Scientist: The target is a cupin domain-containing protein from Vibrio: MNHKFHQEKAPTQPIGETELNIGSIELADVAFLKNIDVNRLKLALNEVRIAPNGVVPLHSHNERPAIMFVVQGEITEYNSNVNEPKKHKAPSVAVEFNDVEHWWKNEGDEEVVIYSAMLV

The starting antibody Fv, each chain numbered sequentially, is: VH: EVQLVESGGGVVQPGRSLRLSCAASGFTFKKYMMHWVRQAPGKGPEWVAVISSNGKFKHSADSVKGRFTISRDNSFNTLYLQMNSLGPEDTAVYYCARARDGQSSASSQSSFGFWGQGTLVTVSS VL: QSVLTQPPSVSGAPGQRVTISCTGSSSFKRLIILVHWYQQLPGRAPKLLIFDDDDRPSGVPDRFSGSKSGTSASLAITGLQTEDEAYYYCQSRESLSSDLVFGGGTKVTVL

Predicted structure:
């Protein structure tokens, strides 16, 4: 094959790329959204950094559906609906909506970095 | 419309106990964390305690830790504060409070958009 | 008790601008996280005036505004009116614990 790619041609097939859904929320399942004007919502992304021994205080996702991604470190979740703490080591994802209510502690030695995508 | 109505305040002697109630209406009580906040005469408010929506997690200010217990009954839409070993420093108006509607990031869930009218507790010898 | 310091009073004539500062004590000086502001009329519960440093709830006039810089926050009232005479409290969170803290309050007097 003696042809070179033309600058004007966009690739139409993936090359060395794969894609996997690692978290999603079915918005029909989010109780808070049933009577909300969608035009008053935004899709937002927060960066959360938690120093060693740092705490994310008790909070609820009943009005803030979110998908969070731990990109660095290991954070411990204390969820009000489960008895045992759960460790989330990077990389990991949690889906948070409706009755999810929890607080978090960095019980490790390095900074934890989390990105949380949410409807607000 | 969100309504919070406190009751159970009164005059008590030091060392005694008192139980406050807060009747909630106008929202789905069991879905919300709830707080107690107090205000001594002539002073600013002081946060007292928080309880998770299902009651599993509780946290109290150091000034009342071990003496006060927050609790709730979701079947009766009622928040409680059990106050033991009361001293004169506990004299205050006690409010139940809920976070404002809307944004509820972990850092903003303590912006209290809804307050009751308060119930007065006086600890006097 | 209060770890947030506010001036005890400020005053202004109708139409003027007043500001109220809120500064962390030495233990919180670098760590004022989100700041909320409340107005309290005599004999009433506090009313949320500003949340998350600079946001206003629905129904709060835009002559009330908040700002934050490092260890200090400020509430500004422009176009001062007689009904603005009240106590104003700041509130924040201690960065290494779950404890919520309020300032001691500022009485605003309209001359």
């Amino acid at each position: 094959m003696n042809h070179k790619f033309h600058q004007e041609k966009a690739p139409t097939q993936p090359i060395g790329e794969t894609e996997l859904n690692i978290g999603s929320i079915e918005l029909a399942d989010v109780a808070f959204l049933k009577n909300i004007d969608v035009n008053r919502l935004k899709l937002a992304l927060n960066e959360v950094r938690i120093a060693p021994n740092g705490v994310v205080p008790l909070h609820s996702h009943n009005e803030r559906p979110a998908i969070m991604f731990v990109v660095q470190g290991e954070i411990t979740e204390y969820n009000s609906n489960v008895n045992e703490p759960k460790k989330h080591k990077a990389p990991s994802v949690a889906v948070e909506f409706n009755d999810v209510e929890h607080w978090w502690k960095n019980e490790g030695d390095e900074e934890v970095v989390i990105y949380s995508a949410m409807l607000v | 419309e969100v309504q919070l109505v406190e009751s159970g305040g009164g005059v008590v002697q030091p060392g005694r106990s008192l139980r406050l109630s807060c009747a909630a209406s106008g929202f789905t009580f069991k879905k919300y964390m709830m707080h107690w906040v107090r205000q001594a005469p002539g002073k600013g408010p002081e946060w007292v305690a928080v309880i998770s929506s299902n009651g599993k997690f509780k946290h109290s200010a150091d000034s009342v830790k071990g003496r006060f217990t927050i609790s709730r009954d979701n079947s009766f839409n009622t928040l409680y504060l059990q106050m033991n070993s009361l001293g004169p420093e506990d004299t205050a108006v006690y409010y139940c409070a809920r976070a404002r509607d809307g944004q509820s990031s972990a850092s903003s869930q303590s912006s209290f958009g809804f307050w009751g009218q308060g119930t007065l507790v006086t600890v006097s010898s | 008790q209060s770890v947030l310091t506010q001036p005890p009073s400020v005053s202004g004539a109708p139409g003027q601008r007043v500001t109220i500062s809120c500064t962390g004590s030495s233990s919180f000086k670098r760590l004022i996280i989100l700041v909320h502001w409340y107005q309290q009329l005599p004999g009433r519960a506090p009313k949320l005036l500003i949340f998350d440093d600079d946001d206003r709830p629905s129904g709060v006039p835009d002559r009330f505004s908040g700002s934050k810089s490092g260890t200090s926050a400020s509430l500004a009232i422009t176009g001062l009116q007689t009904e603005d005479e009240a106590y104003y409290y700041c509130q924040s969170r201690e960065s290494l614990s779950s404890d919520l803290v309020f300032g001691g309050g500022t009485k605003v007097t309209v001359l």

How does it sit?

Colleague: Mostly through the heavy chain, against the target loop from Pro57 to Glu63 and around target Ser80 and Glu101. Nothing here has been made or assayed; structures and binding effects are all predictions.

Scientist: Heavy Gln109 rests on target His59 and Ser60, hydrogen-bonding to the latter's backbone. What does p.Gln109Asn do?

Colleague: It ranks far worse than the start, our reference, and cannot be placed reliably. The shorter amide may miss that bond, though this alone need not explain the drop.

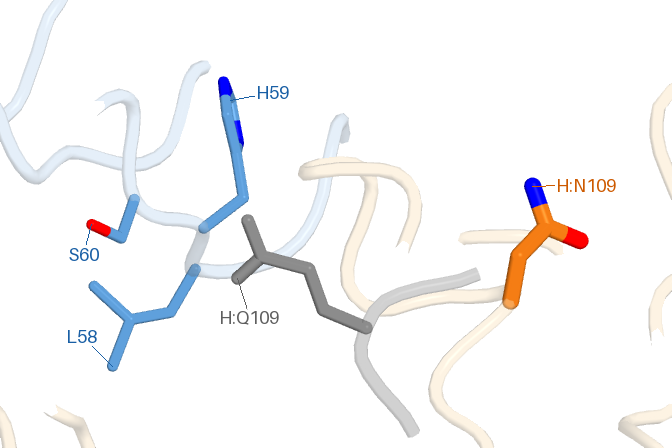
Heavy p.Gln109Asn overlaid on the reference pose, old side chain gray and new orange, with target Leu58, His59 and Ser60 in blue. Throughout, dashed lines are the polar contacts of just the one model drawn; some don't hold up in repeat predictions, and the text doesn't count them.

Scientist: Heavy Asn54 hydrogen-bonds to target Asn81 and the Ser80 backbone; heavy Ser104 grazes target Arg64. What about p.Asn54Tyr with p.Ser104Phe?

Colleague: Computed binding goes down, and the pose is uncertain. Either ring might be hard to accommodate.

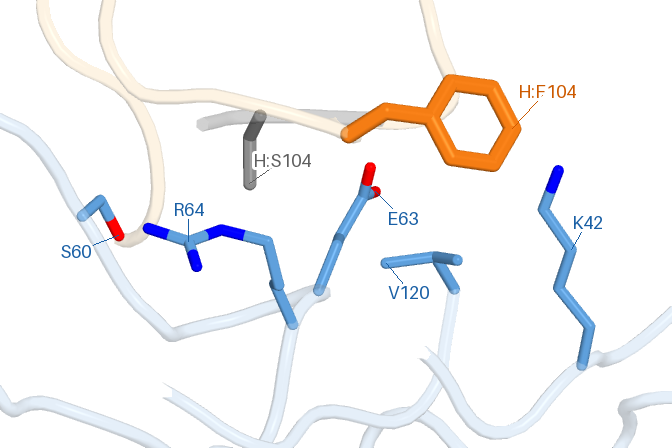
Heavy p.Ser104Phe overlaid on the reference pose, near target Glu63, Arg64 and Val120.

Scientist: Heavy Met33 contacts target Leu58, His59 and Glu101, and heavy Ser52 contacts that leucine too. Suppose we combine p.Met33Phe, p.Ser52Ala and heavy p.Asn54His?

Colleague: Predicted affinity decreases sharply, with no dependable pose. A rigid ring may fit less well than flexible methionine, but the mutations cannot be separated.

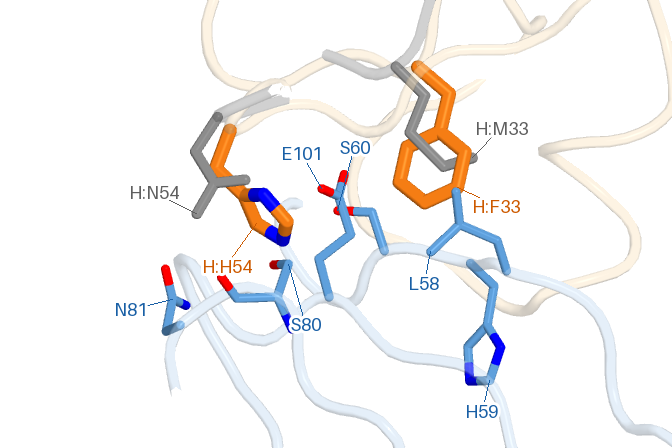
Heavy p.Asn54His and p.Met33Phe overlaid on the reference pose, near target Leu58, His59, Asn81 and Glu101.

Scientist: And heavy p.Asn54Ile alone, at the site bonding to target Ser80 and Asn81?

Colleague: It comes out far behind in the prediction, again without a trustworthy pose. Isoleucine's side chain cannot hydrogen-bond, so the small polar amide probably matters.

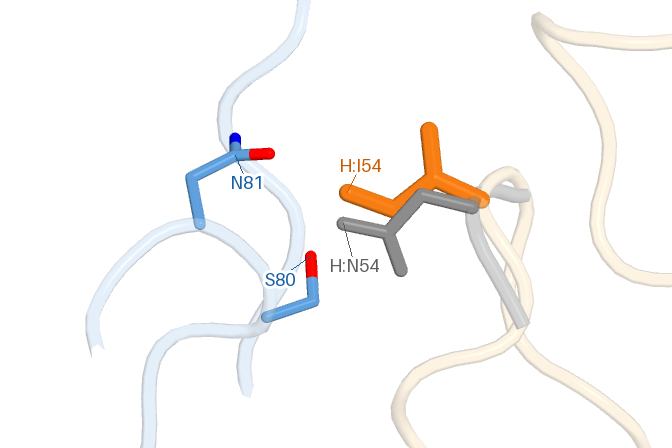
Heavy p.Asn54Ile overlaid on the reference pose, beside target Ser80 and Asn81.

Scientist: Heavy Lys56 lies on target Ser80 and bonds to Asn83 and the Val82 backbone. Heavy Gly102 and Ser105 brush target Glu63 and Arg64, respectively. How do p.Lys56Gln, p.Gly102His and p.Ser105Asp fare together?

Colleague: They are expected to reduce affinity greatly, and the placement is unclear. Losing lysine's bonds or glycine's flexibility could contribute.

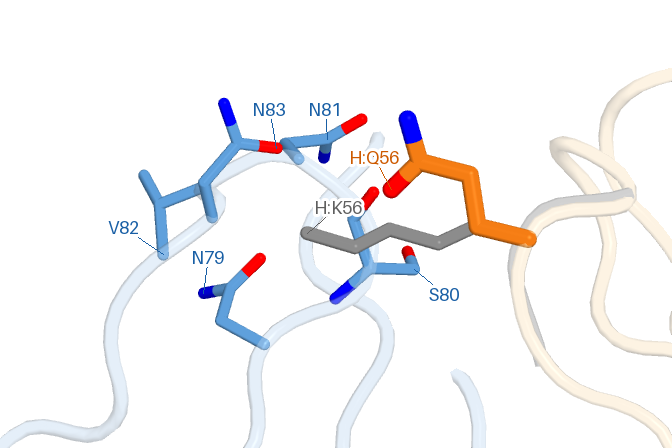
Heavy p.Lys56Gln overlaid on the reference pose, near target Ser80, Val82 and Asn83.

Scientist: Heavy Phe57 nestles against target Leu58, Tyr78, Asn79, Ser80 and Trp103. What if p.Phe57Val accompanies heavy p.Ser52Tyr, also beside target Leu58?

Colleague: The pair ranks far worse and has no convincing pose. Valine may be too short, or tyrosine too bulky.

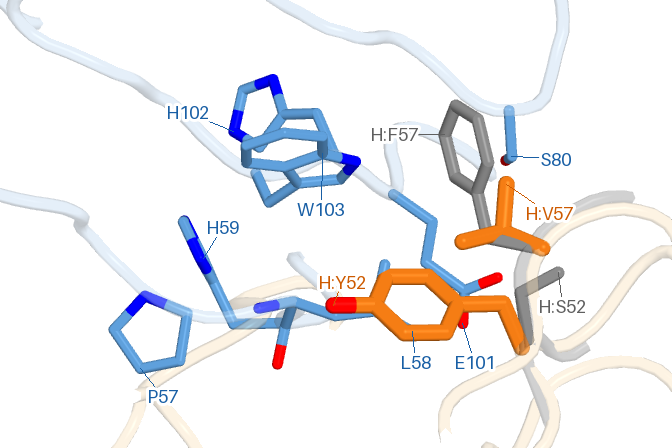
Heavy p.Phe57Val and p.Ser52Tyr overlaid on the reference pose, near target Leu58, Ser80 and Trp103.

Scientist: What about heavy p.Phe57Leu alone, in that same patch?

Colleague: Predicted affinity increases, making this the reference. Leucine keeps target Leu58, Asn79 and Ser80 but leaves Tyr78 and Trp103. Heavy Val50 takes over from heavy Ser52 against target Leu58, and heavy Asn54 gains a bond to target Ser80, while heavy Lys56 loses its bond to target Val82. The smaller hydrophobe may let the loop settle better.

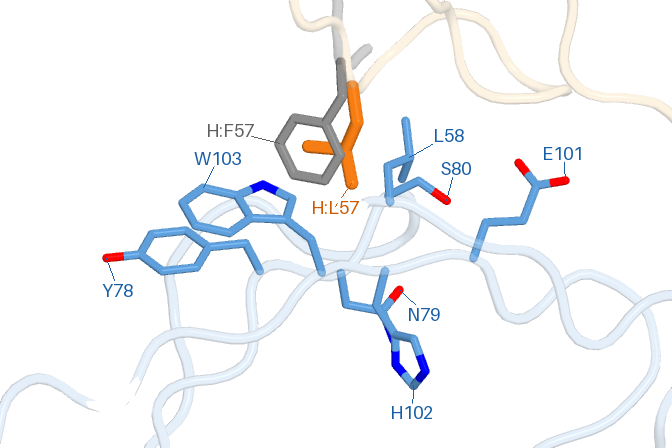
Heavy p.Phe57Leu with target Leu58, Tyr78, Asn79, Ser80 and Trp103.

Scientist: Heavy Ser104 now skims target Asn46, Arg64, Met118 and Val120. Heavy Ala106 meets target His59, and light Arg93 meets target Pro57. What follows from heavy p.Ser104Lys and p.Ala106Ile plus light p.Arg93Leu?

Colleague: Computed binding goes up, and all three carry forward. The isoleucine covers target Pro57 as well as His59, the leucine stays on Pro57, and the lysine makes only glancing contact. Nonpolar packing around the proline plausibly helps, though no mutation is isolated.

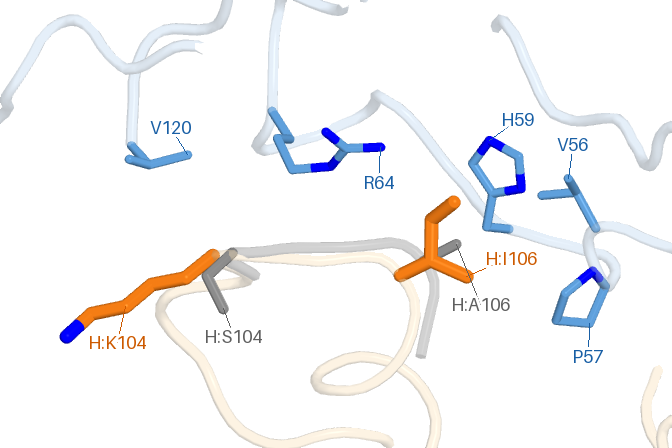
Heavy p.Ala106Ile and p.Ser104Lys with target Pro57, His59, Arg64 and Val120.

Scientist: Heavy Asp101 sits near target Glu63, both negative, and heavy Lys104 grazes target Arg64, Met118 and Val120. What of p.Asp101Arg with p.Lys104Arg?

Colleague: This ranks better and becomes the reference. Heavy Arg101 lies against target Phe32, Glu63 and Val120 and hydrogen-bonds to the Glu63 backbone. Heavy Arg104 makes a backbone hydrogen bond with target Asn46. Relieved repulsion and added packing are likely reasons, but the pair shares the credit.

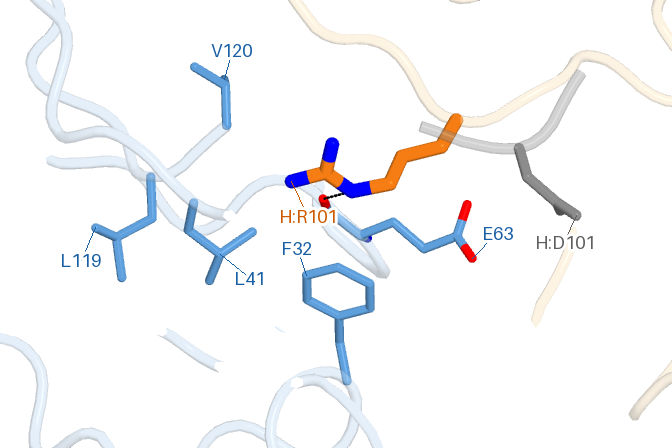
Heavy p.Asp101Arg with target Phe32, Glu63 and Val120.

Scientist: Heavy Ser52 is just within reach of target Leu58, Ser80 and Glu101, while light Arg30 now bonds to the target Arg49 backbone. How about heavy p.Ser52Pro with light p.Arg30Leu?

Colleague: It comes out behind in the prediction. Proline presses against target Leu58 and Glu101, but the leucine finds no lasting contact. The lost bond or a stiffened loop could be responsible.

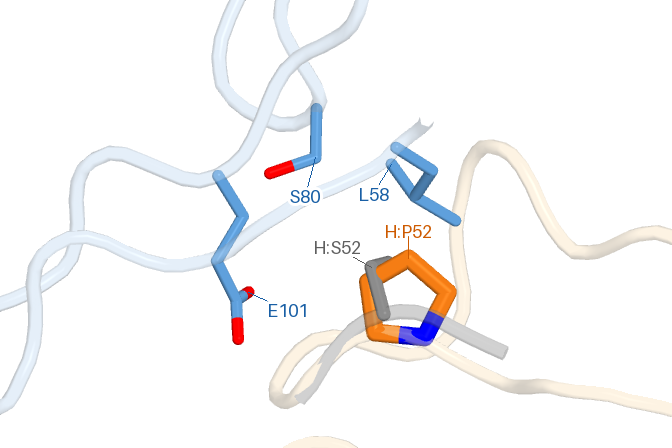
Heavy p.Ser52Pro with target Leu58, Ser80 and Glu101.

Scientist: Heavy Gln109 still holds target His59 and Ser60. What does p.Gln109Asp give?

Colleague: Predicted affinity is about level, so the reference stays. Aspartate loses the hydrogen bond and only brushes those residues, so the bond seems dispensable here. Similarly short asparagine was tried in a different background, and the contacts don't explain the contrast.

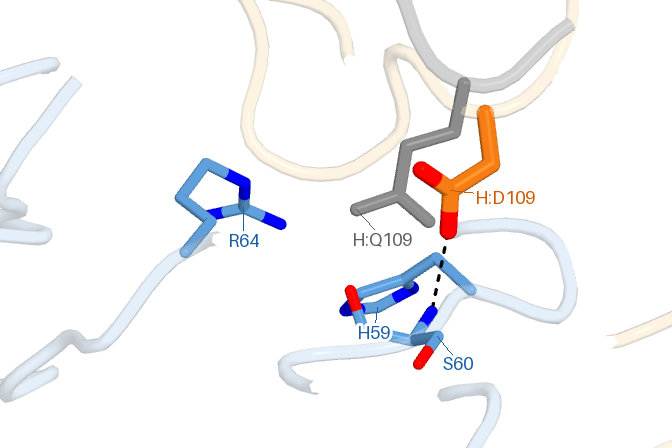
Heavy p.Gln109Asp with target His59, Ser60 and Arg64.

Scientist: Heavy Tyr32 contacts and hydrogen-bonds to target Glu63, heavy Ile106 covers target Val56, Pro57 and His59, and light Ser98 skims target Val55 and Pro57. What about heavy p.Tyr32Gln and p.Ile106Asn with light p.Ser98Trp?

Colleague: Computed binding goes down. Glutamine only grazes target Asn62 and Glu63. Asparagine leaves target Pro57 but bonds to His59 and Arg64, and tryptophan reaches target Val55 and Trp103. These gains apparently don't repay the losses.

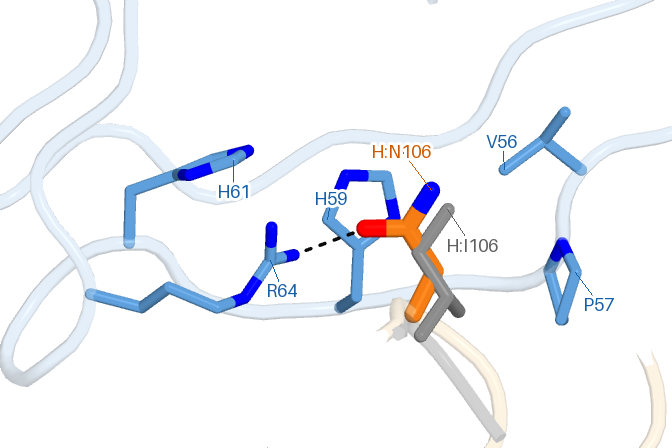
Heavy p.Ile106Asn with target Val56, Pro57, His59 and Arg64.

Scientist: Heavy Ser52 is marginally in contact with target Leu58, Ser80 and Glu101, and heavy Ser105 with target Asn46. Light Ile32 has no stable partner. Suppose we take heavy p.Ser52Tyr and p.Ser105Ile with light p.Ile32Ala?

Colleague: That ranks far worse, with no reliable pose. Both trials containing heavy Tyr52 go this way, suggesting crowding, although neither isolates it.

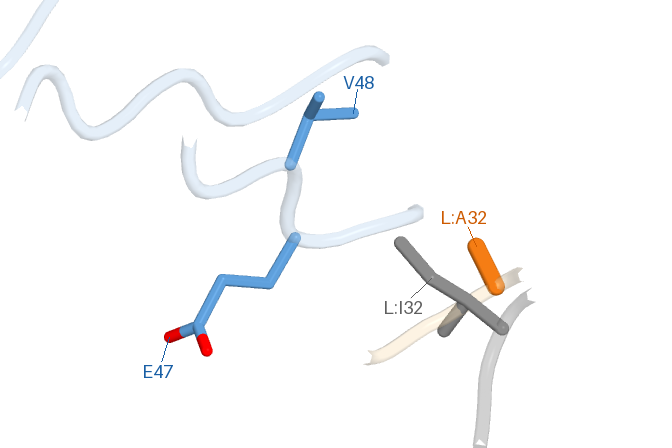
Light p.Ile32Ala overlaid on the reference pose, near target Glu47 and Val48.

Scientist: And heavy p.Tyr32Arg alone, replacing the ring that bonds to target Glu63?

Colleague: Computed binding is essentially unchanged, and it isn't kept. Arginine forms a salt bridge with target Glu63, while heavy Lys31 loses its backbone bond to target Asn62. The gain and losses may cancel.

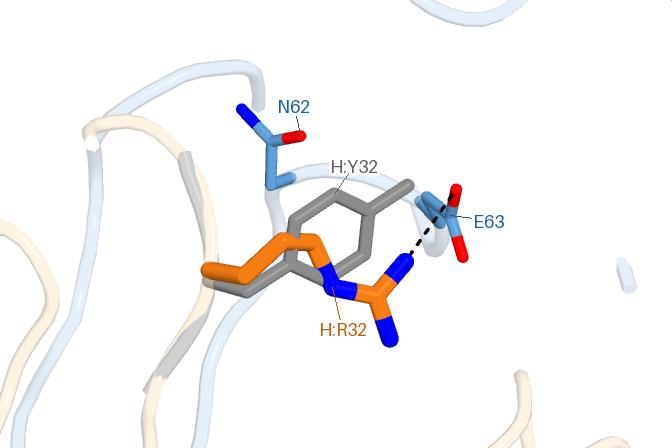
Heavy p.Tyr32Arg with target Asn62 and Glu63.

Scientist: Heavy Arg101 spans target Phe32, Glu63 and Val120. Light Ile32 remains unpartnered, and light Ser98 grazes target Val55 and Pro57. How does heavy p.Arg101Lys do with light p.Ile32Arg and p.Ser98Tyr?

Colleague: The set is expected to reduce affinity. Tyrosine settles on target Val55 and Pro57, the new arginine finds no steady partner, and lysine only brushes target Glu63. Hydrogen bonds shift elsewhere, and heavy Tyr32 and Met33 lose some packing. Positive charge alone may not replace arginine's broad, flat tip.

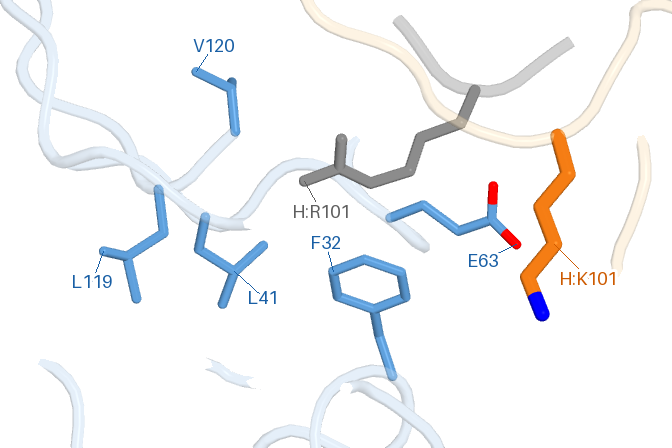
Heavy p.Arg101Lys with target Phe32, Glu63 and Val120.

Scientist: Heavy Asn54 bonds to target Ser80 and Asn81, and light Arg30 to target Arg49. What about heavy p.Asn54Gln with light p.Arg30Phe?

Colleague: Predicted affinity decreases. Those bonds disappear: glutamine merely skims target Glu101, and phenylalanine has no steady contact. Heavy Met33 and Leu57 also lose some packing. The longer amide may misalign, though either mutation could be costly.

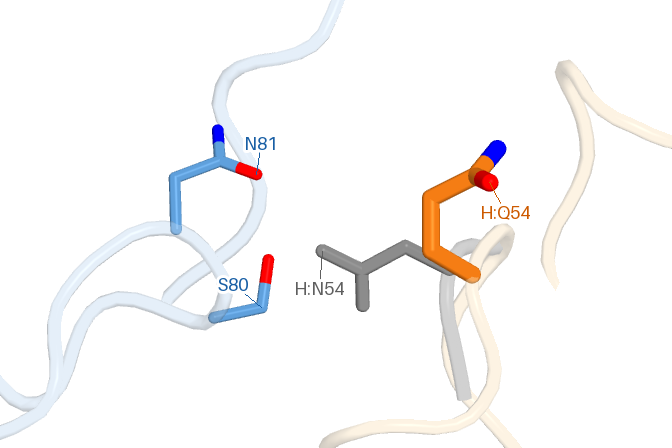
Heavy p.Asn54Gln with target Ser80 and Asn81.

Scientist: What does light p.Ile32Phe do, where isoleucine has no regular target contact?

Colleague: It ranks about the same and is left out. The ring just reaches target Arg49, probably too lightly to matter.

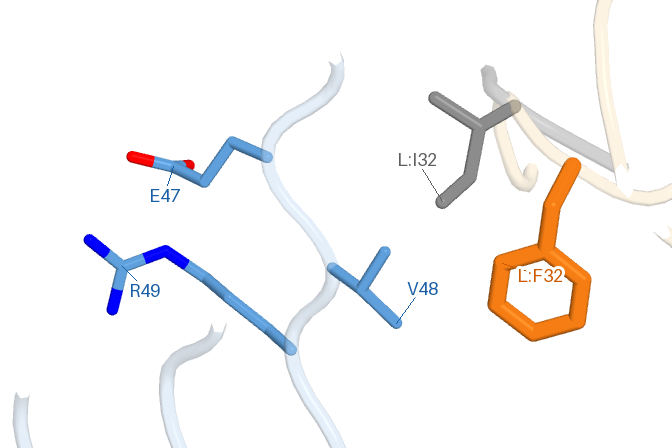
Light p.Ile32Phe with target Glu47, Val48 and Arg49.

Scientist: Which design is best overall?

Colleague: The one with heavy p.Phe57Leu, p.Asp101Arg, p.Ser104Arg and p.Ala106Ile plus light p.Arg93Leu. It ranks far better than the start, with moderate confidence in its predicted interface.

Its sequence is: VH: EVQLVESGGGVVQPGRSLRLSCAASGFTFKKYMMHWVRQAPGKGPEWVAVISSNGKLKHSADSVKGRFTISRDNSFNTLYLQMNSLGPEDTAVYYCARARRGQRSISSQSSFGFWGQGTLVTVSS VL: QSVLTQPPSVSGAPGQRVTISCTGSSSFKRLIILVHWYQQLPGRAPKLLIFDDDDRPSGVPDRFSGSKSGTSASLAITGLQTEDEAYYYCQSLESLSSDLVFGGGTKVTVL

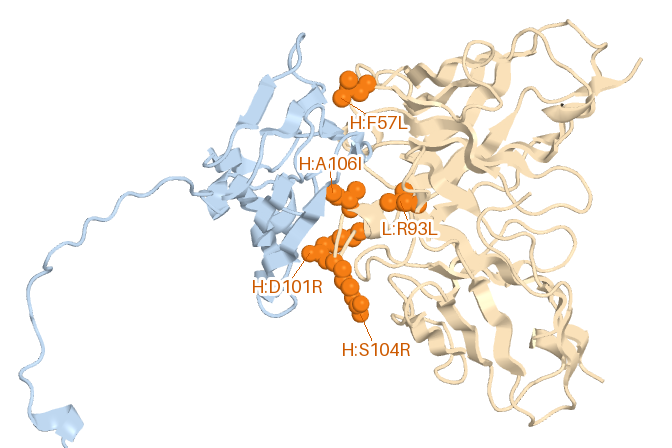
The final complex, target pale blue and binder pale orange, with side chains differing from the start as orange spheres.

Scientist: So what does this target want from a binder?

Colleague: The predictions favor nonpolar packing along target Val56 to His59, supplied by heavy Met33, Val50, Leu57 and Ile106 and light Leu93. Around target Glu63 they favor arginine at heavy 101, with tyrosine or arginine at heavy 32. Heavy Arg104 bonds to target Asn46, heavy Ser53 to target Glu101, and heavy Asn54 to target Ser80 and Asn81.

They disfavor replacing heavy Asn54. More tentatively, since these mutations came in groups, they argue against bulk at heavy 52, an acid at heavy 101 and losing light Arg30. New contacts alone don't ensure better predicted binding.